User: The target is the Clp protease adaptor ClpS from a Rhodothermales bacterium: MRMEEQIAVAVEVDEAPEEGVALGAPWFVILFNDEIHSFDEVVLQVMKATGCSMRRAASLTLKAHNSGQAGVYSGDIGECVRVQAVLSEIALRTELRG
The starting design is a 71-residue minibinder: FKGFDVDTAEGQRLGREHLRRGTEILAAEEEAGDDPEARAEIDRRWDALLELLPLLIRMADEARARRRAAA

A model of the two together, with the target as the first chain:
């Protein structure tokens, strides 16, 4: 039954109701800003880790850059650990919250 | 983060402008809520900005390639 977990966590679940998201808030991967990585490499790594579009990756990277941190992925803990691992390939700082 | 990893004055200027404009669009997005005219304008601004993003990424790739070729 891995497809359901992947569908629910791999991309924002647009068909999920807003209240359902708040009620069953999944785990989150938080990406932190740093002074080491270039903007372009972070955009590309966020795309690799999460499978999201370039537009979304750029938006998330901008949010982390401007606010110090951004939630870049939500899903079950196993998926979030996988996303963290990919972000860590280039030593990006992340935190798992749930 | 540092800006885009580009090594020409034009690339550096465009990279800074991209970050500035993206920040403005994010702020406008939060103000717009669900007003359809405001959301349509935000989408147009994103589309315009995102046309520039692949160019900046390519310039960054080229800058890195130049560094690899230099001894």
């Amino acid at each position: 039954m891995r497809m359901e977990e992947q569908i629910a966590v791999a991309v924002e679940v647009d068909e999920a109701p807003e209240e359902g998201v708040a009620l069953g808030a999944p785990w989150f991967v938080i990406l932190f800003n740093d002074e080491i990585h270039s903007f372009d490499e972070v955009v590309l790594q966020v795309m690799k880790a999460t499978g999201c579009s370039m537009r979304r990756a750029a938006s998330l990277t901008l949010k982390a850059h401007n606010s110090g941190q951004a939630g870049v992925y939500s899903g079950d803990i196993g998926e979030c650990v996988r996303v963290q691992a990919v972000l860590s390939e280039i030593a990006l700082r992340t935190e798992l919250r749930g | 983060f540092k800006g885009f990893d580009v090594d020409t004055a034009e690339g550096q200027r465009l990279g800074r402008e991209h970050l500035r404009r993206g920040t403005e669009i994010l702020a406008a997005e939060e103000e717009a809520g669900d007003d359809p005219e405001a959301r349509a304008e935000i989408d147009r601004r994103w589309d315009a900005l995102l046309e520039l993003l692949p160019l900046l990424i390519r310039m960054a790739d080229e800058a890195r390639a130049r560094r690899r070729a230099a001894a």
How does it sit?

Expert: The binder's N-terminal loop tucks Phe1 among target residues including Leu31, His37, Val42, Thr61 and His65, while its backbone hydrogen-bonds to Asn33, Asp34 and His65. Two binder helices cover the neighbouring surface, including the target's Phe39, Met54, Arg55 and Leu62. All structures and binding effects here are computed, not measured.

User: Is the Asp47Gln/Leu50Val/Leu53Arg variant a better binder than the start?

Expert: No, it is predicted to be far poorer. In the second helix, Gln47 and Val50 both lose touch with the target's Arg55, while Arg53 lies against Met54 and Ala58. Removing an acid and adding a positive charge near Arg55 may be unfavourable, but no mutation is isolated.

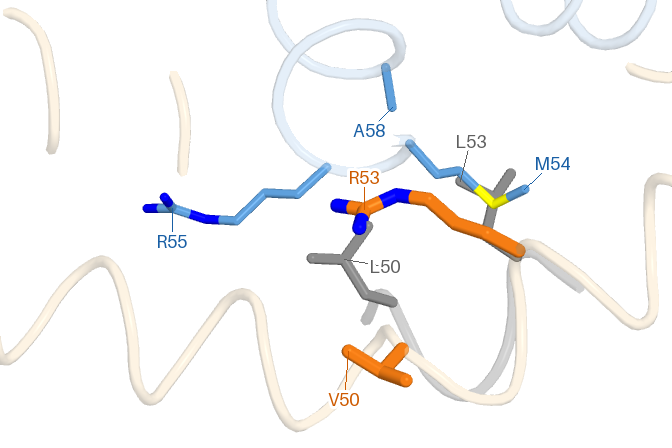
Leu53Arg and Leu50Val near the target's Met54, Arg55 and Ala58, with old side chains gray, new ones orange and target residues blue. Each close-up shows one of several predicted models, with close polar atoms joined by dashes; the text counts only contacts that most of the models share.

User: Does Leu19Phe make the association less stable?

Expert: No, predicted stability is about the same. In the first helix, Leu19 rests on the target's Phe39, and the larger ring also reaches Leu62 and His65. The added contact brings no clear benefit, so leucine stays.

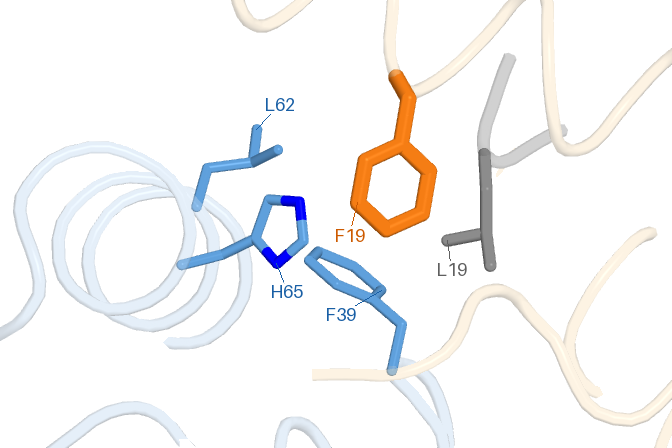
Leu19Phe with the target's Phe39, Leu62 and His65.

User: Is binding lost with Asp35Ser?

Expert: No, it is preserved in the prediction. Neither side chain at this binder loop position makes lasting contact with the target, which probably explains the indifference. The starting design stands.

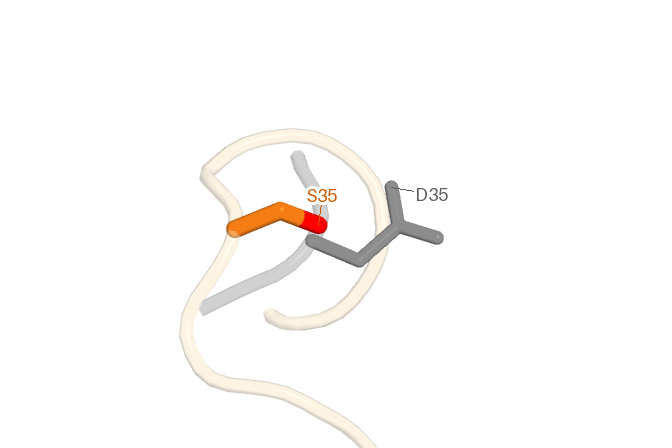
Asp35Ser, with no target residue close enough to draw.

User: Is the Phe1Ala variant a poorer binder?

Expert: Yes, it is predicted to be far poorer, and its placement on the target becomes uncertain. A methyl group cannot fill the pocket that the phenyl ring occupies, which suggests that this ring anchors the binder.

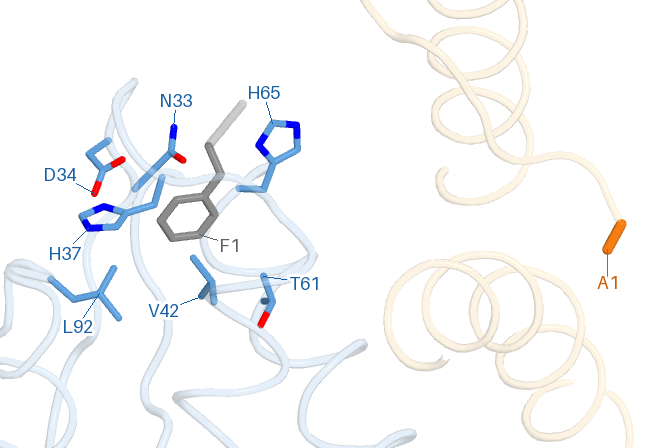
Phe1Ala laid onto the earlier pose, near the target's Asn33, Asp34, His37, Val42, Thr61 and His65.

User: Say we engineer in Asp5Ser/Leu53Gly/Arg64Thr. Gain, loss or no real change?

Expert: A predicted loss. Ser5 keeps the backbone hydrogen bond to the target's Asp40, but Thr64 gives up the salt bridge to it. Gly53 only grazes the target's Met54, and binder Leu19 leaves Phe39. Reduced hydrophobic packing and glycine's poor helix propensity are plausible causes.

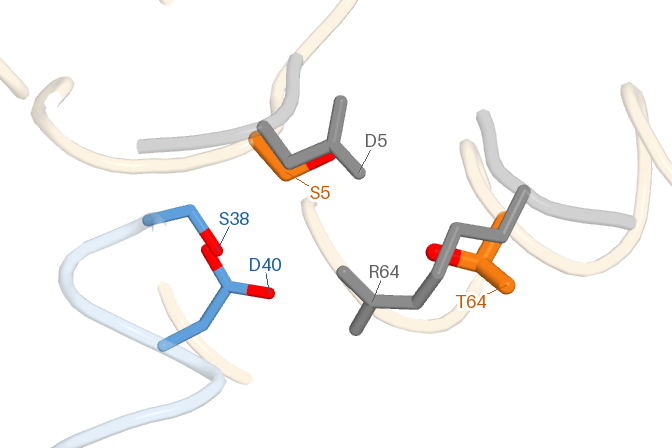
Asp5Ser and Arg64Thr beside the target's Ser38 and Asp40.

User: Does Phe1Thr/Asp5Glu/Ile57Tyr make a better binder?

Expert: No, a far poorer one is predicted. Thr1 keeps the backbone hydrogen bonds but loses the ring's pocket contacts. Glu5 drops the backbone bond to the target's Asp40, and Tyr57 trades Met54 for Asp40 and Val43. The underfilled pocket is the likeliest culprit, given the alanine result.

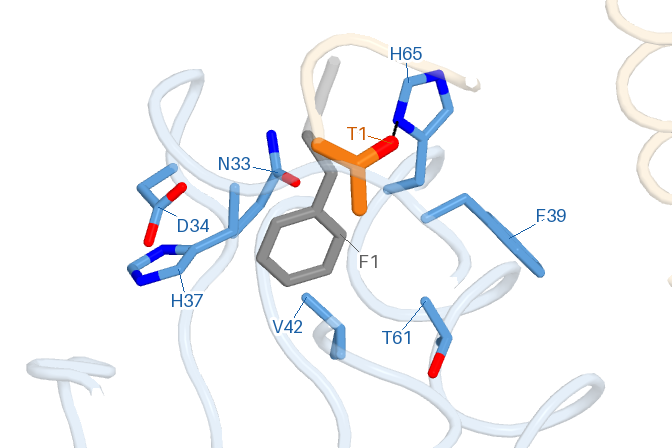
Phe1Thr among the target's Asn33, Asp34, His37, Phe39, Val42, Thr61 and His65.

User: Does His18Tyr destabilise the association?

Expert: No, the association is predicted to become more stable. His18, in the first helix, only brushes the target's Phe39, whereas tyrosine settles against it. The longer aromatic side chain probably covers that hydrophobic ring better. This becomes the best design so far.

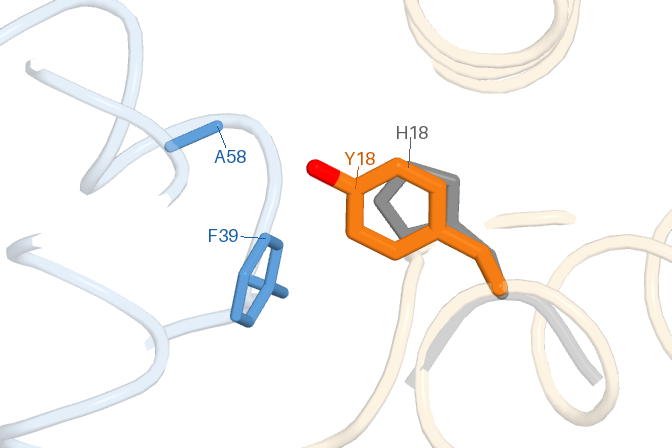
His18Tyr with the target's Phe39 and Ala58.

User: Is binding lost when Lys2Gln/Glu29Asn/Arg64Ser is added to that?

Expert: Yes, predicted binding declines. Gln2 hydrogen-bonds to the backbone of the target's Glu35 instead of Ile36. Asn29 loses a faint contact with Lys63, and Ser64 loses the bridge to Asp40. Lysine's charge may suit the acidic target loop, though the three effects cannot be separated.

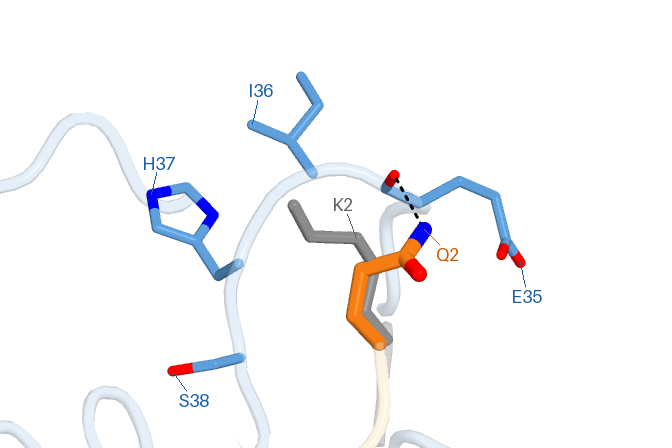
Lys2Gln beside the target's Glu35, Ile36, His37 and Ser38.

User: Is the Leu26Phe variant poorer than the best design so far?

Expert: Yes, it is expected to bind less well. The ring meets the target's Leu62 and Lys63, as leucine does, but binder Trp46 loses contact with Ser59. Extra bulk at this first-helix position may disturb how the helices sit.

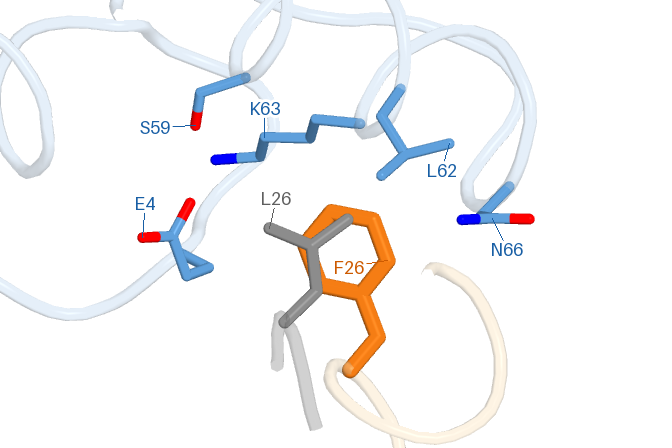
Leu26Phe near the target's Ser59, Leu62, Lys63 and Asn66.

User: With Tyr18Trp/Gly22Leu/Trp46Thr, is it gain, loss or no real change?

Expert: A large predicted loss. Trp18 still meets the target's Phe39, and Leu22 presses on Leu62, which glycine only skims. Thr46 keeps Arg55 but loses Ser59 and Leu62. Crowding at position 22 could contribute, but the contacts do not identify a cause.

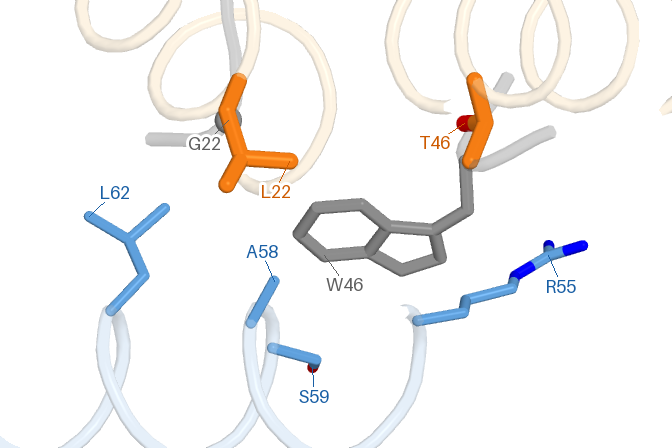
Trp46Thr and Gly22Leu with the target's Arg55, Ala58, Ser59 and Leu62.

User: Is Phe4Val/Thr23Ser/Leu26Tyr an improvement?

Expert: No, it is predicted to be far poorer. Val4 no longer reaches the target's Phe39, while Ser23 keeps the hydrogen bond to Asn66. Tyr26 leaves Leu62 and Lys63 for Asn66 and Ser67. A new hydrogen bond to Ser67 apparently cannot repay the lost hydrophobic packing.

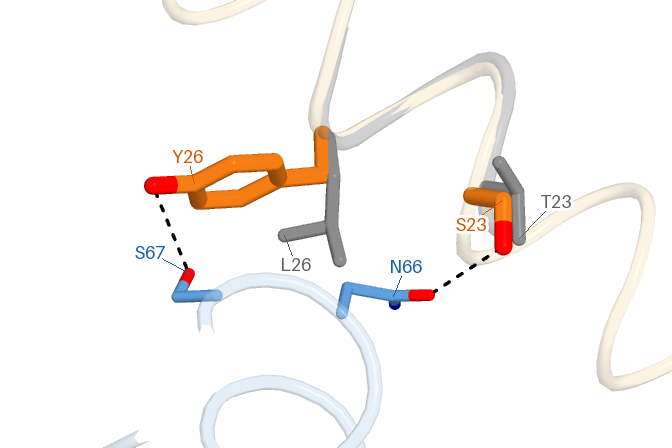
Leu26Tyr and Thr23Ser near the target's Asn66 and Ser67, with the old binder laid onto the new pose.

User: Does Asp5Thr/Trp46Val/Leu50Met make the association less stable?

Expert: No, computed stability is about the same. Thr5 adds hydrogen bonds to the target's Ser38 and Asp40, Met50 stays on Arg55, and Val46 gives up most of tryptophan's contacts. Gains may offset losses, or Trp46 may matter less than its size suggests. These mutations are not kept.

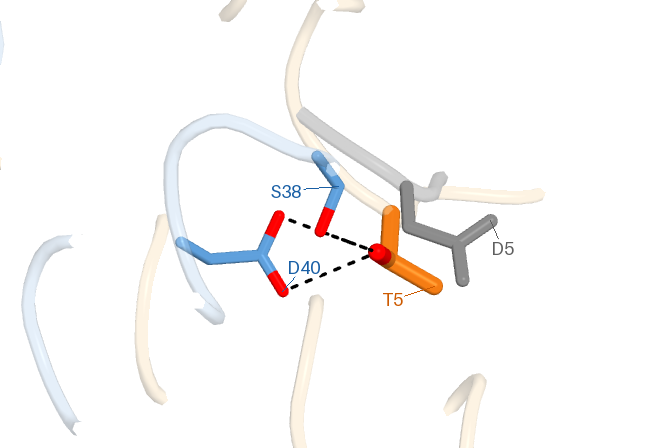
Asp5Thr with the target's Ser38 and Asp40.

User: Is binding lost with Phe1Trp/Leu19Phe/Arg39Trp?

Expert: No, a gain is predicted. Trp1 keeps the pocket contacts, adds the target's Phe39 and Leu92, and hydrogen-bonds to Thr61's backbone. Phe19 again reaches Leu62 and His65, while binder Trp39, like the arginine, makes no lasting contact. Fuller aromatic packing may help, though no single mutation can be credited. All three carry forward.

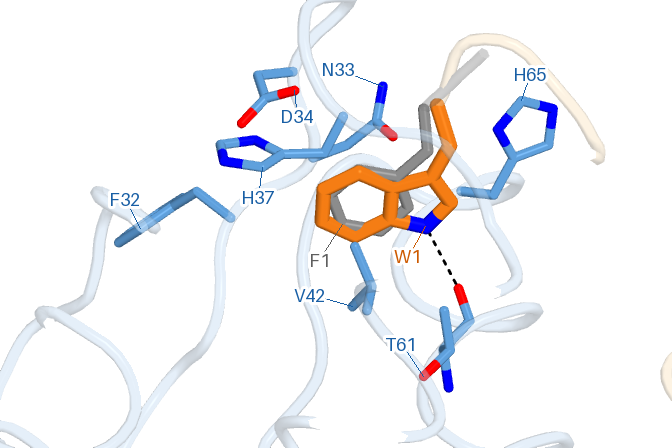
Phe1Trp among the target's Phe32, Asn33, Asp34, His37, Val42, Thr61 and His65.

User: Is the Asp5Gln/Asp43Gln/Ile57Arg variant poorer than that design?

Expert: Yes, far poorer by prediction. Gln5 loses the backbone bond to the target's Asp40, Gln43 loses the salt bridge to Arg55, and Arg57 keeps Leu44 but leaves Met54. Binder Arg64 also parts from Asp40. Lost polar pairing and a charge on a hydrophobic patch probably combine.

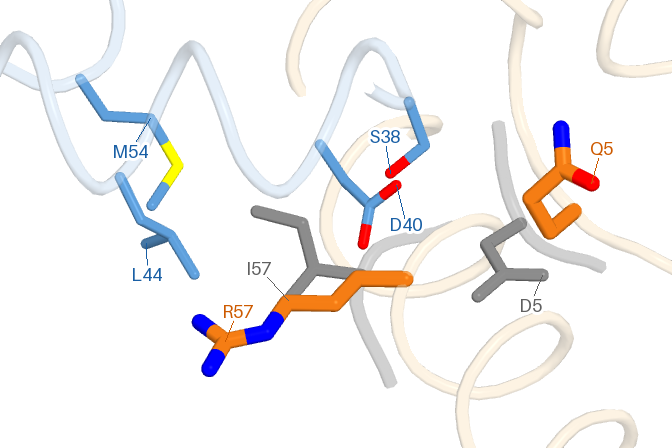
Ile57Arg and Asp5Gln near the target's Ser38, Asp40, Leu44 and Met54.

User: Say we introduce Trp1Phe/Gln12Glu/Pro54Arg. Gain, loss or no real change?

Expert: A predicted gain, making this the best design so far. Phe1 keeps the core pocket contacts but gives up tryptophan's extra ones. Glu12 makes no lasting contact, and Arg54, like proline, only skims the target's Met54. Binder Trp46 gains Ala58, while Asp47 loses a bridge to Arg55. The contacts do not explain the gain, although replacing proline might steady the second helix.

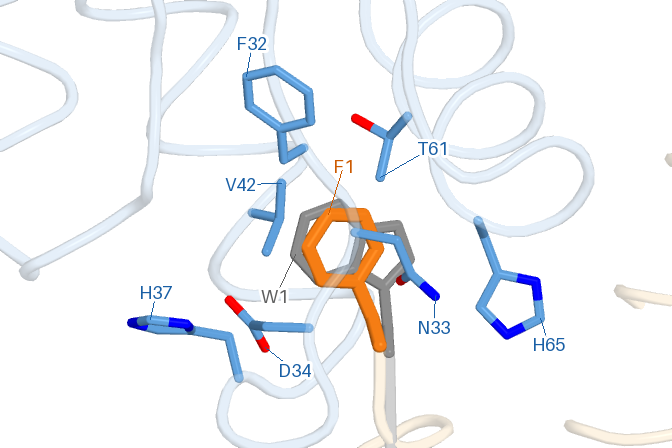
Trp1Phe among the target's Phe32, Asn33, Asp34, His37, Val42, Thr61 and His65.

User: Does Arg64Ala make a better binder?

Expert: No, the two are predicted to be on par, so arginine stays. Alanine removes the salt bridge to the target's Asp40, which therefore seems dispensable here. The earlier losses involving binder position 64 more likely came from the accompanying mutations.

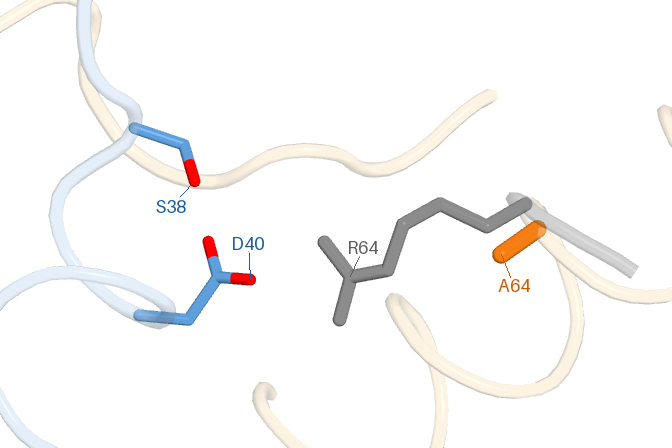
Arg64Ala near the target's Ser38 and Asp40.

User: Which design is best overall, and what does this target want?

Expert: The best carries Gln12Glu/His18Tyr/Leu19Phe/Arg39Trp/Pro54Arg: FKGFDVDTAEGERLGREYFRRGTEILAAEEEAGDDPEAWAEIDRRWDALLELLRLLIRMADEARARRRAAA

It is predicted to bind far better than the start, with a confidently modelled interface in which binder Trp39 now touches the target's Met3.

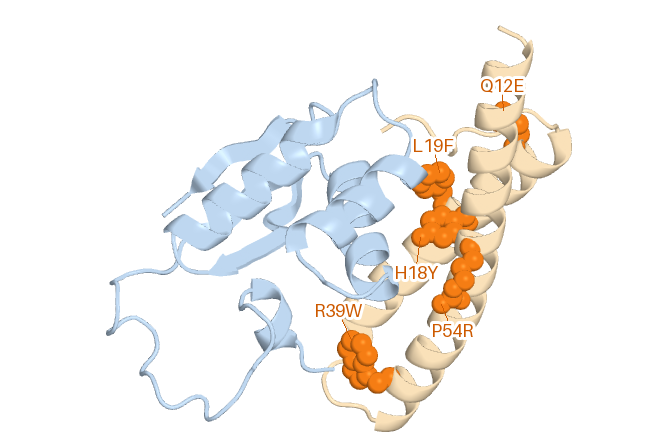
The final complex, with the target pale blue, the binder pale orange and side chains that differ from the start as orange spheres.

Above all, the predictions favor an aromatic residue at binder position 1, phenylalanine or tryptophan, with its backbone bonded to the target's Asn33, Asp34 and His65. They also favor hydrophobic cover for the target's Phe39 from binder Phe4, Tyr18 and leucine or phenylalanine at 19. Of these, Tyr18 has support from a single mutation. Binder position 26 suits leucine against the target's Leu62.

Evidence from combined mutations more tentatively favors binder Lys2, a position 5 that keeps its backbone bond to the target's Asp40, Asp43 paired with the target's Arg55, and hydrophobic side chains at 50, 53 and 57 along the target's Met54 and Leu44. Binder positions 35 and 64 appear tolerant. The predictions disfavor small residues at position 1, aromatic bulk at 26 and, less certainly, arginine at 53 or 57.